The target is a colicin D immunity protein domain-containing protein from Staphylococcaceae, and the sequence here may be just one domain of it. The site is mostly helical, with an aromatic patch beside several acidic side chains.

Target sequence: MEDKEMLMMIIKDYIEKKITTEIFQRYYFSIYNFYIDYDELNEFDYENFKKVSELVDFYDDNDEVEYPHFNNRKYFDEKIHEIYNNLLY

The binder is a 122-residue nanobody, numbered sequentially rather than by an antibody scheme.

Starting sequence: QVQLAESGGGLVQAGGSLRLSCAASGRTSDLGAEGWFRQAPGKERDFVAGISVSGRITYYADSVKGRFTITRDNYKNTLYLQMDSLKPEDTAVYYCKGLVEDYSTNSAYSVWGQGTLVTVSS

Modelled complex:
């Protein structure tokens, strides 16, 4: 399975609620950082997968408690969906 | 422009402990997630443990979970692996690996240290 396909499958599984947020964060972290060949990604794909990596690393449900009018989970999910759509086209 | 250097390997009795260090130098601002791998004689290089840029995510191979602890000192730019309850099967050359993300060229590559030998005798 090509590296892009592997990363896309993990994102899709999260979007389709087949895996939890915690599992998504751990699996994506592992694959993106340790198991792909970045030379095989074009610049557009790399840029989008990097954005997912940053969202995964810094997402914390507890931030919503500190900012009651900002839905951190909704923002995270919207950004993951947006990036996934970018990668389809 | 990022170099990684491991240290702290050696000979230790089974049940003992060692702490490995991986010092990063050069353009360390480009260094992201880091991890430890090991290669036993005649085997492939295997994942041991990883830590994210923020330190919020740590991940361990099943064979070391509960015995090894990965940490990072951002002030010293040094990655650590605390290895407790060592077993003869932990004998390997241990390597640190880092993801380097060059924001000026929007590209990434992996960097490896030279390795440090850990020998666990029975």
């Amino acid at each position: 399975m090509e590296d892009k396909e592997m990363l896309m499958m993990i994102i899709k599984d999260y979007i389709e609620k087949k895996i939890t947020t915690e599992i998504f964060q751990r699996y994506y972290f592992s694959i993106y950082n340790f198991y792909i060949d970045y030379d095989e990604l074009n610049e557009f794909d790399y840029e989008n997968f990097k954005k997912v990596s940053e969202l995964v690393d810094f997402y914390d449900d507890n931030d919503e408690v500190e900012y009651p009018h900002f839905n951190n989970r909704k923002y995270f999910d919207e950004k993951i969906h947006e990036i996934y759509n970018n990668l389809l086209y | 422009q990022v170099q990684l250097a491991e240290s702290g390997g050696g000979l230790v009795q089974a049940g003992g402990s060692l702490r490995l260090s991986c010092a990063a130098s050069g353009r360390t601002s480009d260094l992201g997630a880091e991890g430890w791998f090991r290669q036993a004689p005649g085997k492939e290089r295997d994942f041991v443990a990883g830590i994210s840029v923020s330190g919020r995510i740590t991940y361990y191979a099943d064979s070391v979970k509960g015995r090894f602890t990965i940490t990072r000192d951002n002030y010293k730019n040094t990655l650590y692996l605390q290895m407790d309850s060592l077993k003869p099967e932990d004998t390997a050359v241990y390597y640190c690996k880092g993801l380097v993300e060059d924001y000026s060229t929007n590209s990434a590559y992996s960097v490896w240290g030279q390795g440090t030998l850990v020998t666990v005798s029975s």

At the start, the binder's CDR2 sits against target F29 and D57, its framework residues F37 and F47 pack on target F34, and its CDR3 runs across target Y38, E43, Y46 and K50. All structures and outcomes here come from computation, and no affinity has been measured.

## Step 1: S54K

Binder S54, in CDR2, hydrogen bonds to target D57 through both backbone and side chain, and packs on target F58. S54K is predicted to be unfavorable for binding, so the starting design stays.

The model cannot place this variant with confidence. Lysine next to an aspartate sounds attractive, but a long, flexible side chain probably cannot reproduce serine's short-range hydrogen bonds.

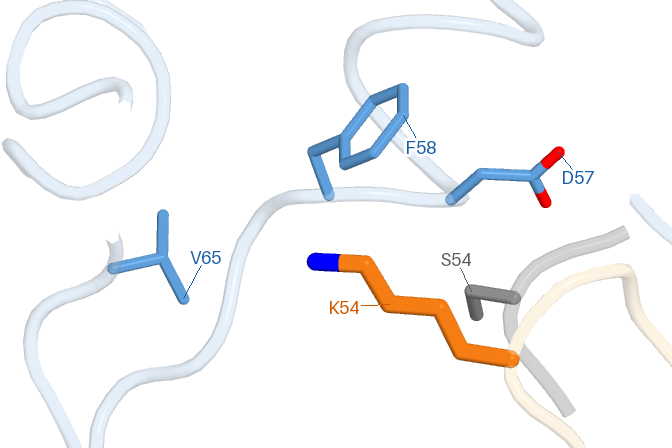
S54K near target D57 and F58, with the old side chain in gray, the new one in orange and target residues in blue. Each close-up shows one of several predicted models, with close polar atoms joined by dashes; the text counts only contacts that most of the models share.

## Step 2: N106T

In CDR3, binder N106 hydrogen bonds to target E43 and rests against E43 and Y46. The threonine variant is predicted to bind about as strongly as the best design so far, and is not kept.

Threonine loses the hydrogen bond but packs on target E43, Y46 and E47. Either that bond matters little, or the extra packing makes up for it.

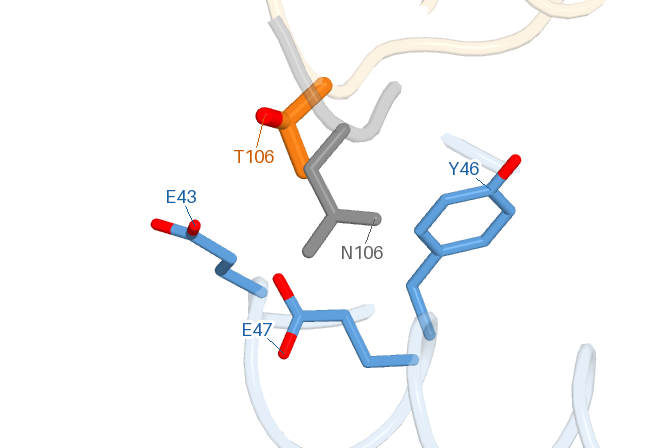
N106T beside target E43, Y46 and E47.

## Step 3: G50M, V53I, S54N, N106R

Binder G50 only grazes target F29 and F34, V53 and S54 hydrogen bond to target D57, and N106 to target E43. Predicted binding after these four mutations is reduced, and they are dropped.

No reliable pose emerges, and the blame cannot be divided. Crowding at position 50 and disturbance of the D57 hydrogen bonds are both plausible.

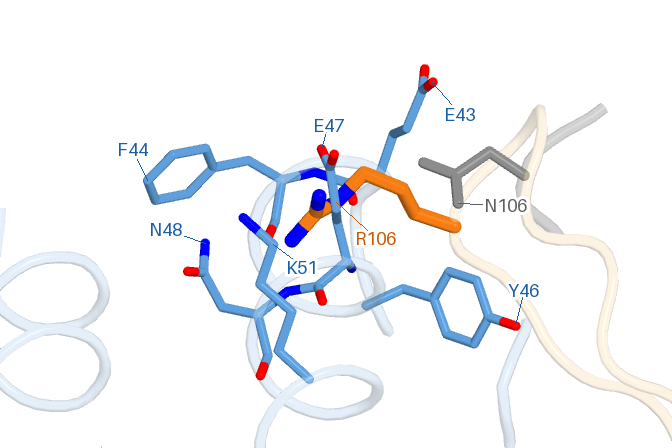
N106R near target E43, Y46 and E47, with the variant laid onto the earlier design's pose.

## Step 4: G50H, I57Y, N106A, S107Q

Besides G50 and N106, this changes binder I57, which packs on target Q25, F29 and V56, and S107, which brushes target Y46. The variant's predicted affinity decreases relative to the best design so far, which stays.

Its placement is uncertain. Two new rings near target F29 may be too much bulk, though no single mutation is isolated.

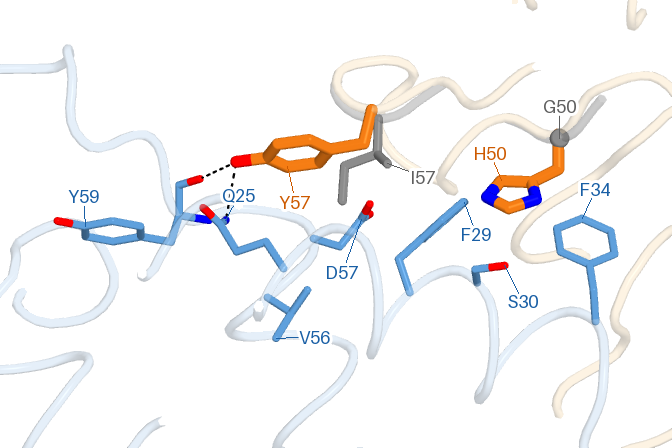
I57Y and G50H near target Q25, F29, F34 and V56.

## Step 5: S107R

Binder S107 offers only that marginal contact with target Y46. Given S107R, the model expects improved binding, and this becomes the best design so far.

The arginine forms a salt bridge with target D39. Its length and positive charge likely let CDR3 use an acidic residue that serine cannot reach, with little contact given up.

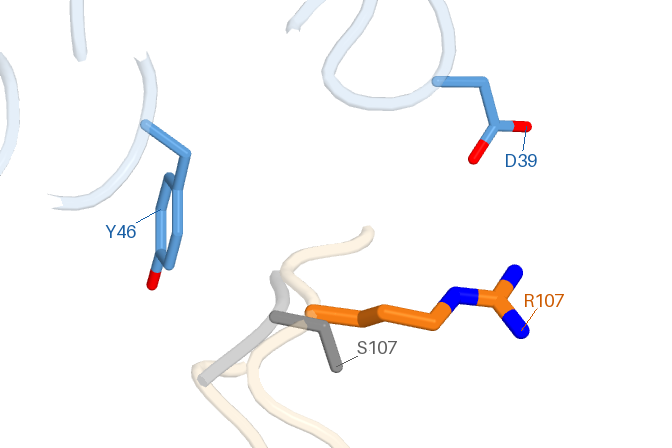
S107R with target D39 and Y46.

## Step 6: L99Y

Binder L99, in CDR3, nestles against target Y32, N33 and Y38. L99Y is predicted to be strongly unfavorable for binding and is not kept.

There is no trustworthy pose to inspect. The larger, stiffer tyrosine may be hard to accommodate with the binder's loops as they are at this step.

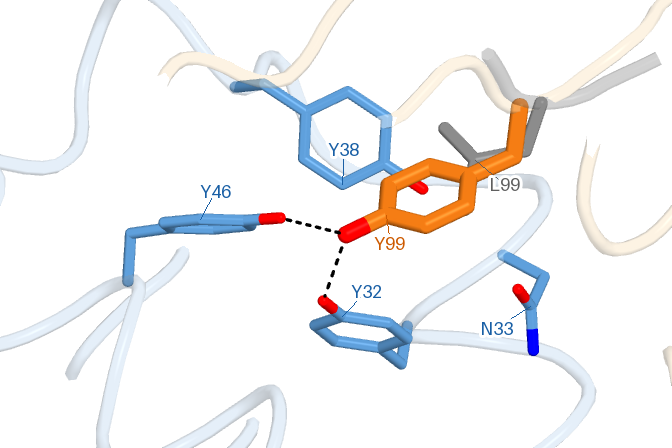
L99Y among target Y32, N33, Y38 and Y46.

## Step 7: A33Y

Binder A33, in CDR1, lies against target N33. With tyrosine here, the binder is predicted to bind much more weakly than the best design so far, so alanine stays.

The model no longer settles on a binding mode. If a methyl group already reaches the target helix, a whole ring probably has nowhere to go.

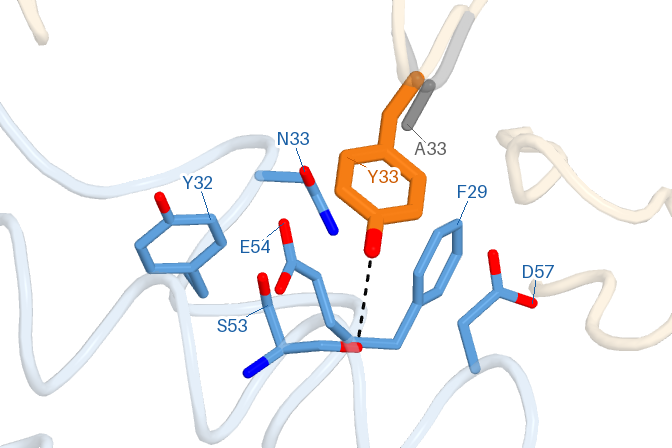
A33Y near target F29, Y32 and N33.

## Step 8: G50Q

This time binder G50, at the edge of contact with target F29 and F34, changes alone. Predicted binding after G50Q is sharply reduced, and the mutation is discarded.

The complex cannot be modelled confidently. Light contact need not mean spare room: glycine may be what lets the two target rings approach the nanobody so closely. That would also fit the methionine and histidine variants.

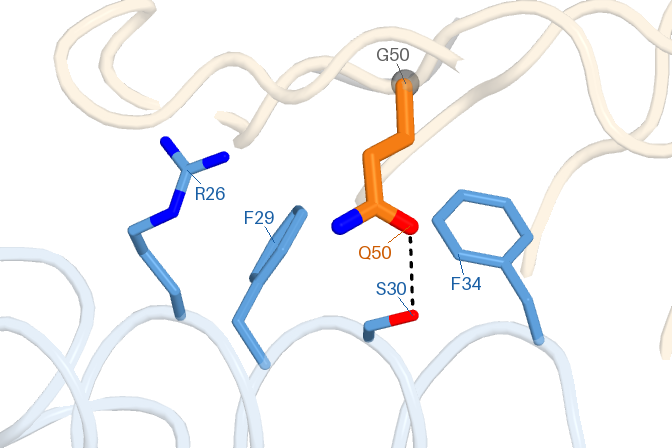
G50Q near target F29, S30 and F34.

## Step 9: K97I

Binder K97, at the base of CDR3, hydrogen bonds to the backbone of target F34. With K97I, predicted affinity roughly matches the best design so far, and lysine is retained.

Isoleucine packs on F34 instead. Binder F37 also picks up target Y35, while binder R56 stops packing on target D60. It looks like an even trade of a polar contact for a hydrophobic one.

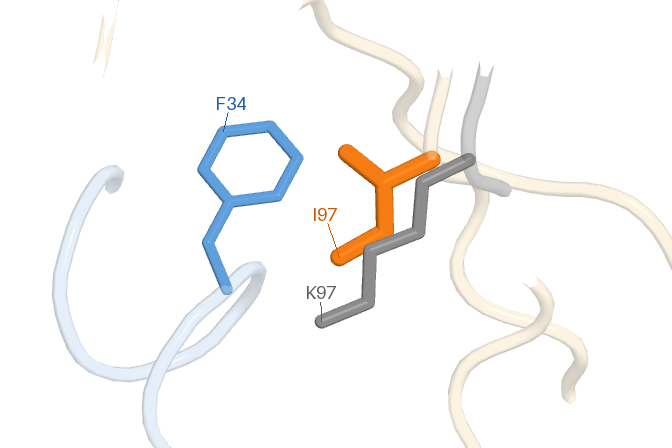
K97I beside target F34.

## Step 10: Y59Q

Binder Y59, in CDR2, packs on target F29 and S30. Given Y59Q, the model expects greatly improved binding, and the mutation joins S107R in the best design so far.

Glutamine makes only glancing contact with target R26, F29 and S30, and binder R56 loses its packing on target D60. The contacts do not explain the gain. One possibility is that the tyrosine crowds the helix and a slimmer side chain lets CDR2 settle.

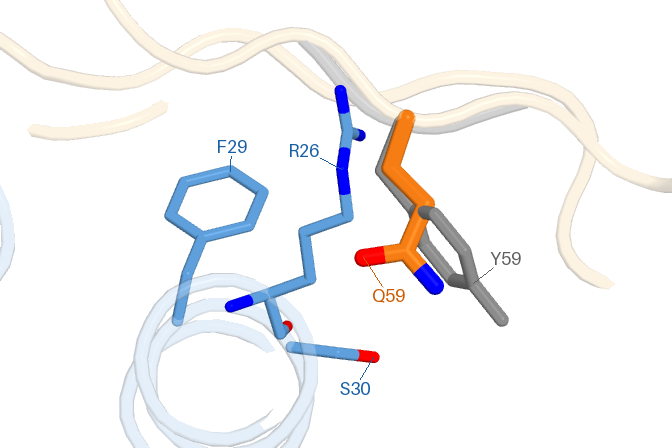
Y59Q facing target R26, F29 and S30.

## Step 11: G50I, E101N, N106G, A108M

Along with G50 near the target's phenylalanines, three CDR3 residues change. Binder E101 hydrogen bonds to target Y32 and Y46 and packs on K50, N106 now hydrogen bonds to target E43 and E47, and A108 sits against target Y38 and Y46. The set is predicted to be very unfavorable for binding and is dropped.

No convincing pose remains. Going by step 8, replacing G50 could be enough, so this says little about the other three mutations.

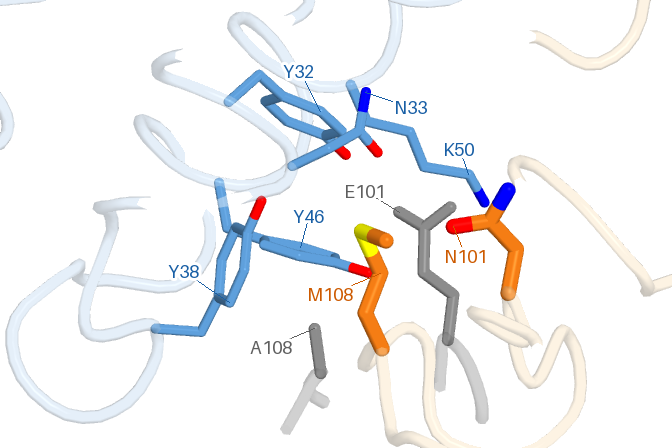
E101N and A108M near target Y32, Y38, Y46 and K50.

## Step 12: V53S, T58I, L99Y, T105R

Binder V53 and T58 use their backbones to hydrogen bond to target D57 and R26, respectively. Binder L99 packs on target Y32, N33 and Y38, while T105 has no consistent partner. This variant is predicted to bind more strongly than the best design so far, and all four mutations are carried forward.

S53 and I58 keep the backbone bonds. Y99 packs on target Y32 and Y38 and hydrogen bonds to Y32, and R105 forms a salt bridge with target D39. Binder R107 gains a hydrogen bond to the backbone of target Y38, and binder R56 gains packing on target F58. On the other hand, binder E101 loses both hydrogen bonds to the tyrosines and ends up near the like-charged target E54.

Added positive charge and aromatic packing plausibly suit this surface, but no one mutation can take the credit. L99Y does badly alone in step 6, so its fit apparently depends on the rest of the binder, which now also includes Q59.

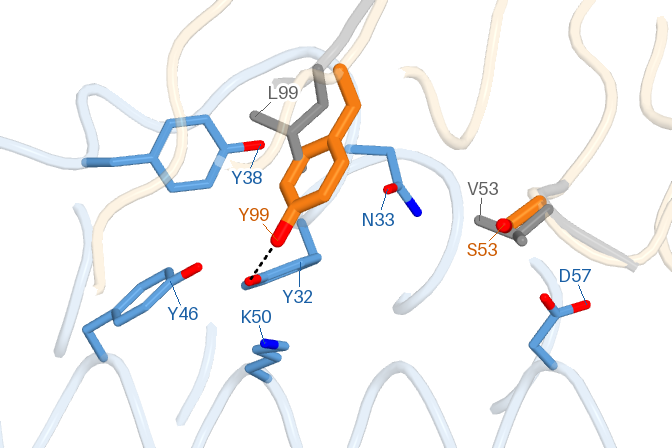
L99Y and V53S with target Y32, Y38 and D57.

## Step 13: E34M

Binder E34, in CDR1, makes only faint contact with target F34. Predicted binding after E34M is reduced, so glutamate stays.

Methionine does no more against F34. Binder A33 and I57 gain packing on target F29 and Q25, respectively, but binder S54 and R56 lose theirs on target F58, as does binder N106 on target E43. The cost seems indirect, perhaps from a small shift in how the loops sit.

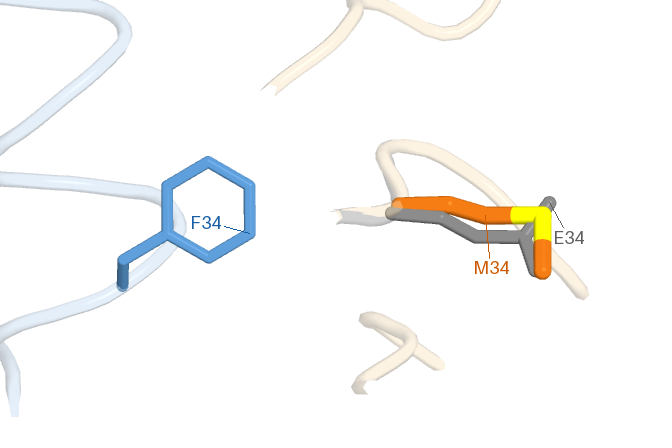
E34M beside target F34.

## Step 14: Y103N

Binder Y103, in CDR3, now just skims target K50. With Y103N, predicted affinity is about level with the best design so far, and the mutation is not adopted.

Asparagine is equally peripheral, suggesting the ring adds little. Binder E101 loses its packing on target K50, binder A108 its backbone bond to target Y46, and binder R105 its salt bridge with target D39. None of these looks essential.

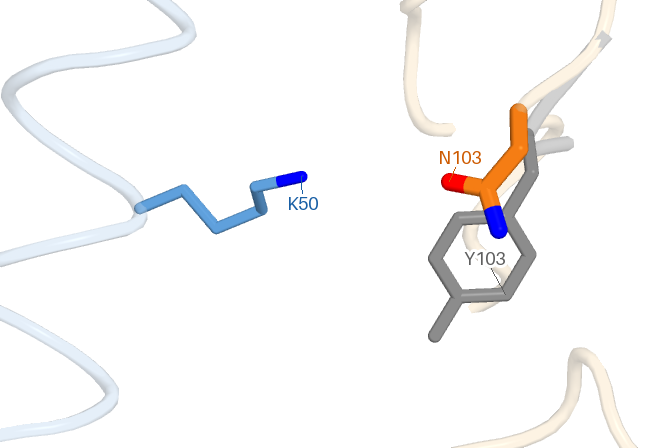
Y103N near target K50.

## Step 15: R56S, I57F, R105H, R107L

Binder R56 packs on target F58 and pairs with D60, and I57 rests on target F29 and V56. Binder R105 pairs with target D39, while R107 packs on target Y38 and hydrogen bonds to the backbone of Y38 and L41. Given these four mutations, the model expects severely diminished binding, and none is kept.

The pose becomes unreliable. Removing three arginines facing an acidic target is a likely contributor, but the phenylalanine could also crowd target F29.

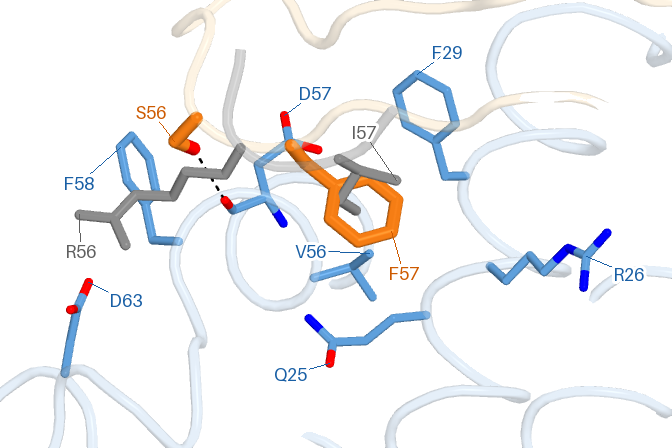
I57F and R56S near target F29, V56, D57 and F58.

## Step 16: S52A

Binder S52 packs on target F29 and hydrogen bonds to target D57. S52A is predicted to be highly unfavorable for binding, so serine stays.

This comparison is clean, since only a hydroxyl is removed. Alanine still touches F29, but the bond to D57 is gone. Binder S53 and S54 pick up other hydrogen bonds to D57 while S54 loses the one from its own backbone, and binder A33 gains contact with F29. Those gains apparently cannot compensate, suggesting that the S52 hydroxyl organizes the loop around the aspartate.

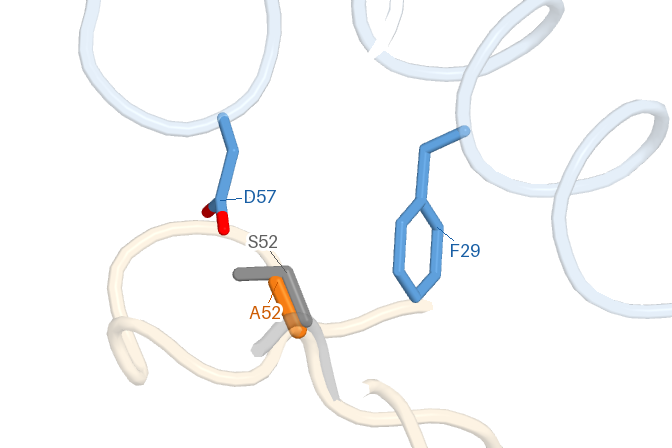
S52A with target F29 and D57.

## Step 17: G50K

Binder G50 still lies just within reach of target F29 and F34. The lysine variant is predicted to bind far more weakly than the best design so far, and is set aside.

As with every replacement tried here, the model finds no dependable pose. Hydrophobic, polar and charged side chains all share that result, which points to limited space, although only glutamine and lysine are tested alone.

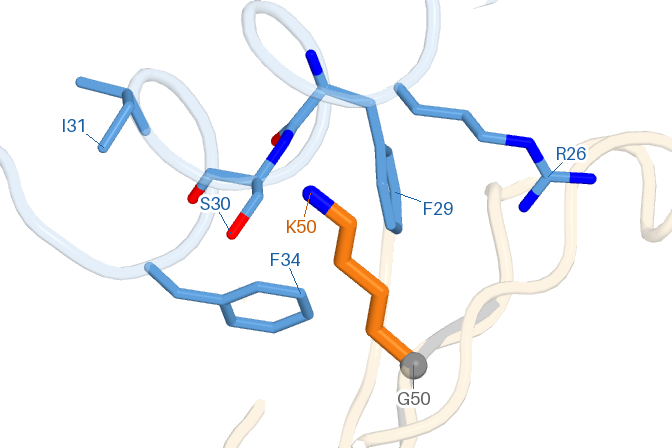
G50K near target F29, S30 and F34, with the variant laid onto the earlier design's pose.

## Step 18: R56N

Binder R56 lies on target F58 and makes a salt bridge with target D60. Predicted binding after R56N is essentially unchanged, and arginine is retained.

Asparagine gives up both contacts and hydrogen bonds to the backbone of target D57. The salt bridge therefore seems replaceable, and losing it is unlikely to explain step 15 by itself.

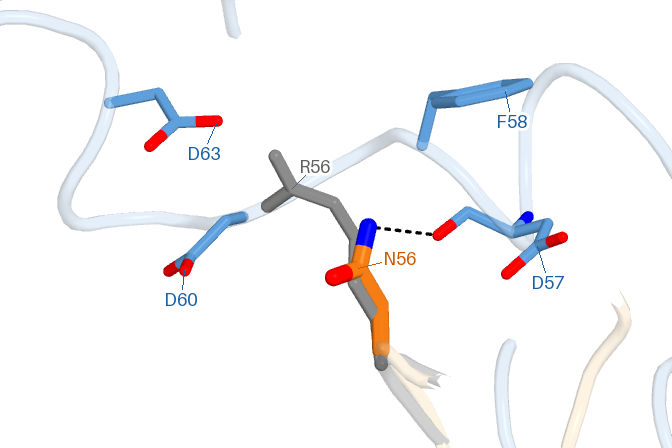
R56N near target D57, F58 and D60.

## What this target wants

The best design overall comes from step 12. It carries V53S, T58I, Y59Q, L99Y, T105R and S107R, has a confidently modelled interface, and is predicted to bind far better than the start.

Final sequence: QVQLAESGGGLVQAGGSLRLSCAASGRTSDLGAEGWFRQAPGKERDFVAGISSSGRIIQYADSVKGRFTITRDNYKNTLYLQMDSLKPEDTAVYYCKGYVEDYSRNRAYSVWGQGTLVTVSS

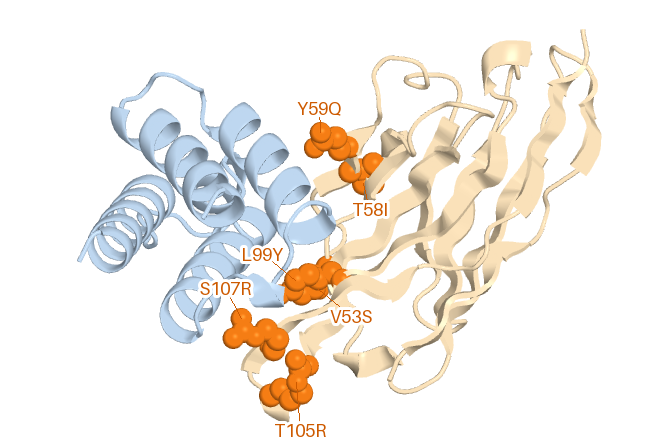
The final complex, with the target in pale blue, the binder in pale orange and side chains that differ from the start as orange spheres.

The predictions favor a compact, polar CDR2 loop around target D57, with the hydroxyl of binder S52 and a serine at 54. Beside the target's F29, N33 and F34, they favor a close fit: glycine at binder position 50, alanine at 33 and glutamine over tyrosine at 59. Binder F37, F47 and I57 supply hydrophobic packing throughout, though none is tested alone.

In CDR3, the predictions favor arginine at 107, which reaches target D39 or the nearby backbone. R105 and Y99 are supported only as part of a combination. Binder positions 56, 97, 103 and 106 each accept the one substitution tried alone.

The changes to avoid, going by these predictions, are added bulk at binder positions 33 and 50, lysine at 54, methionine at 34 and loss of the hydroxyl at 52.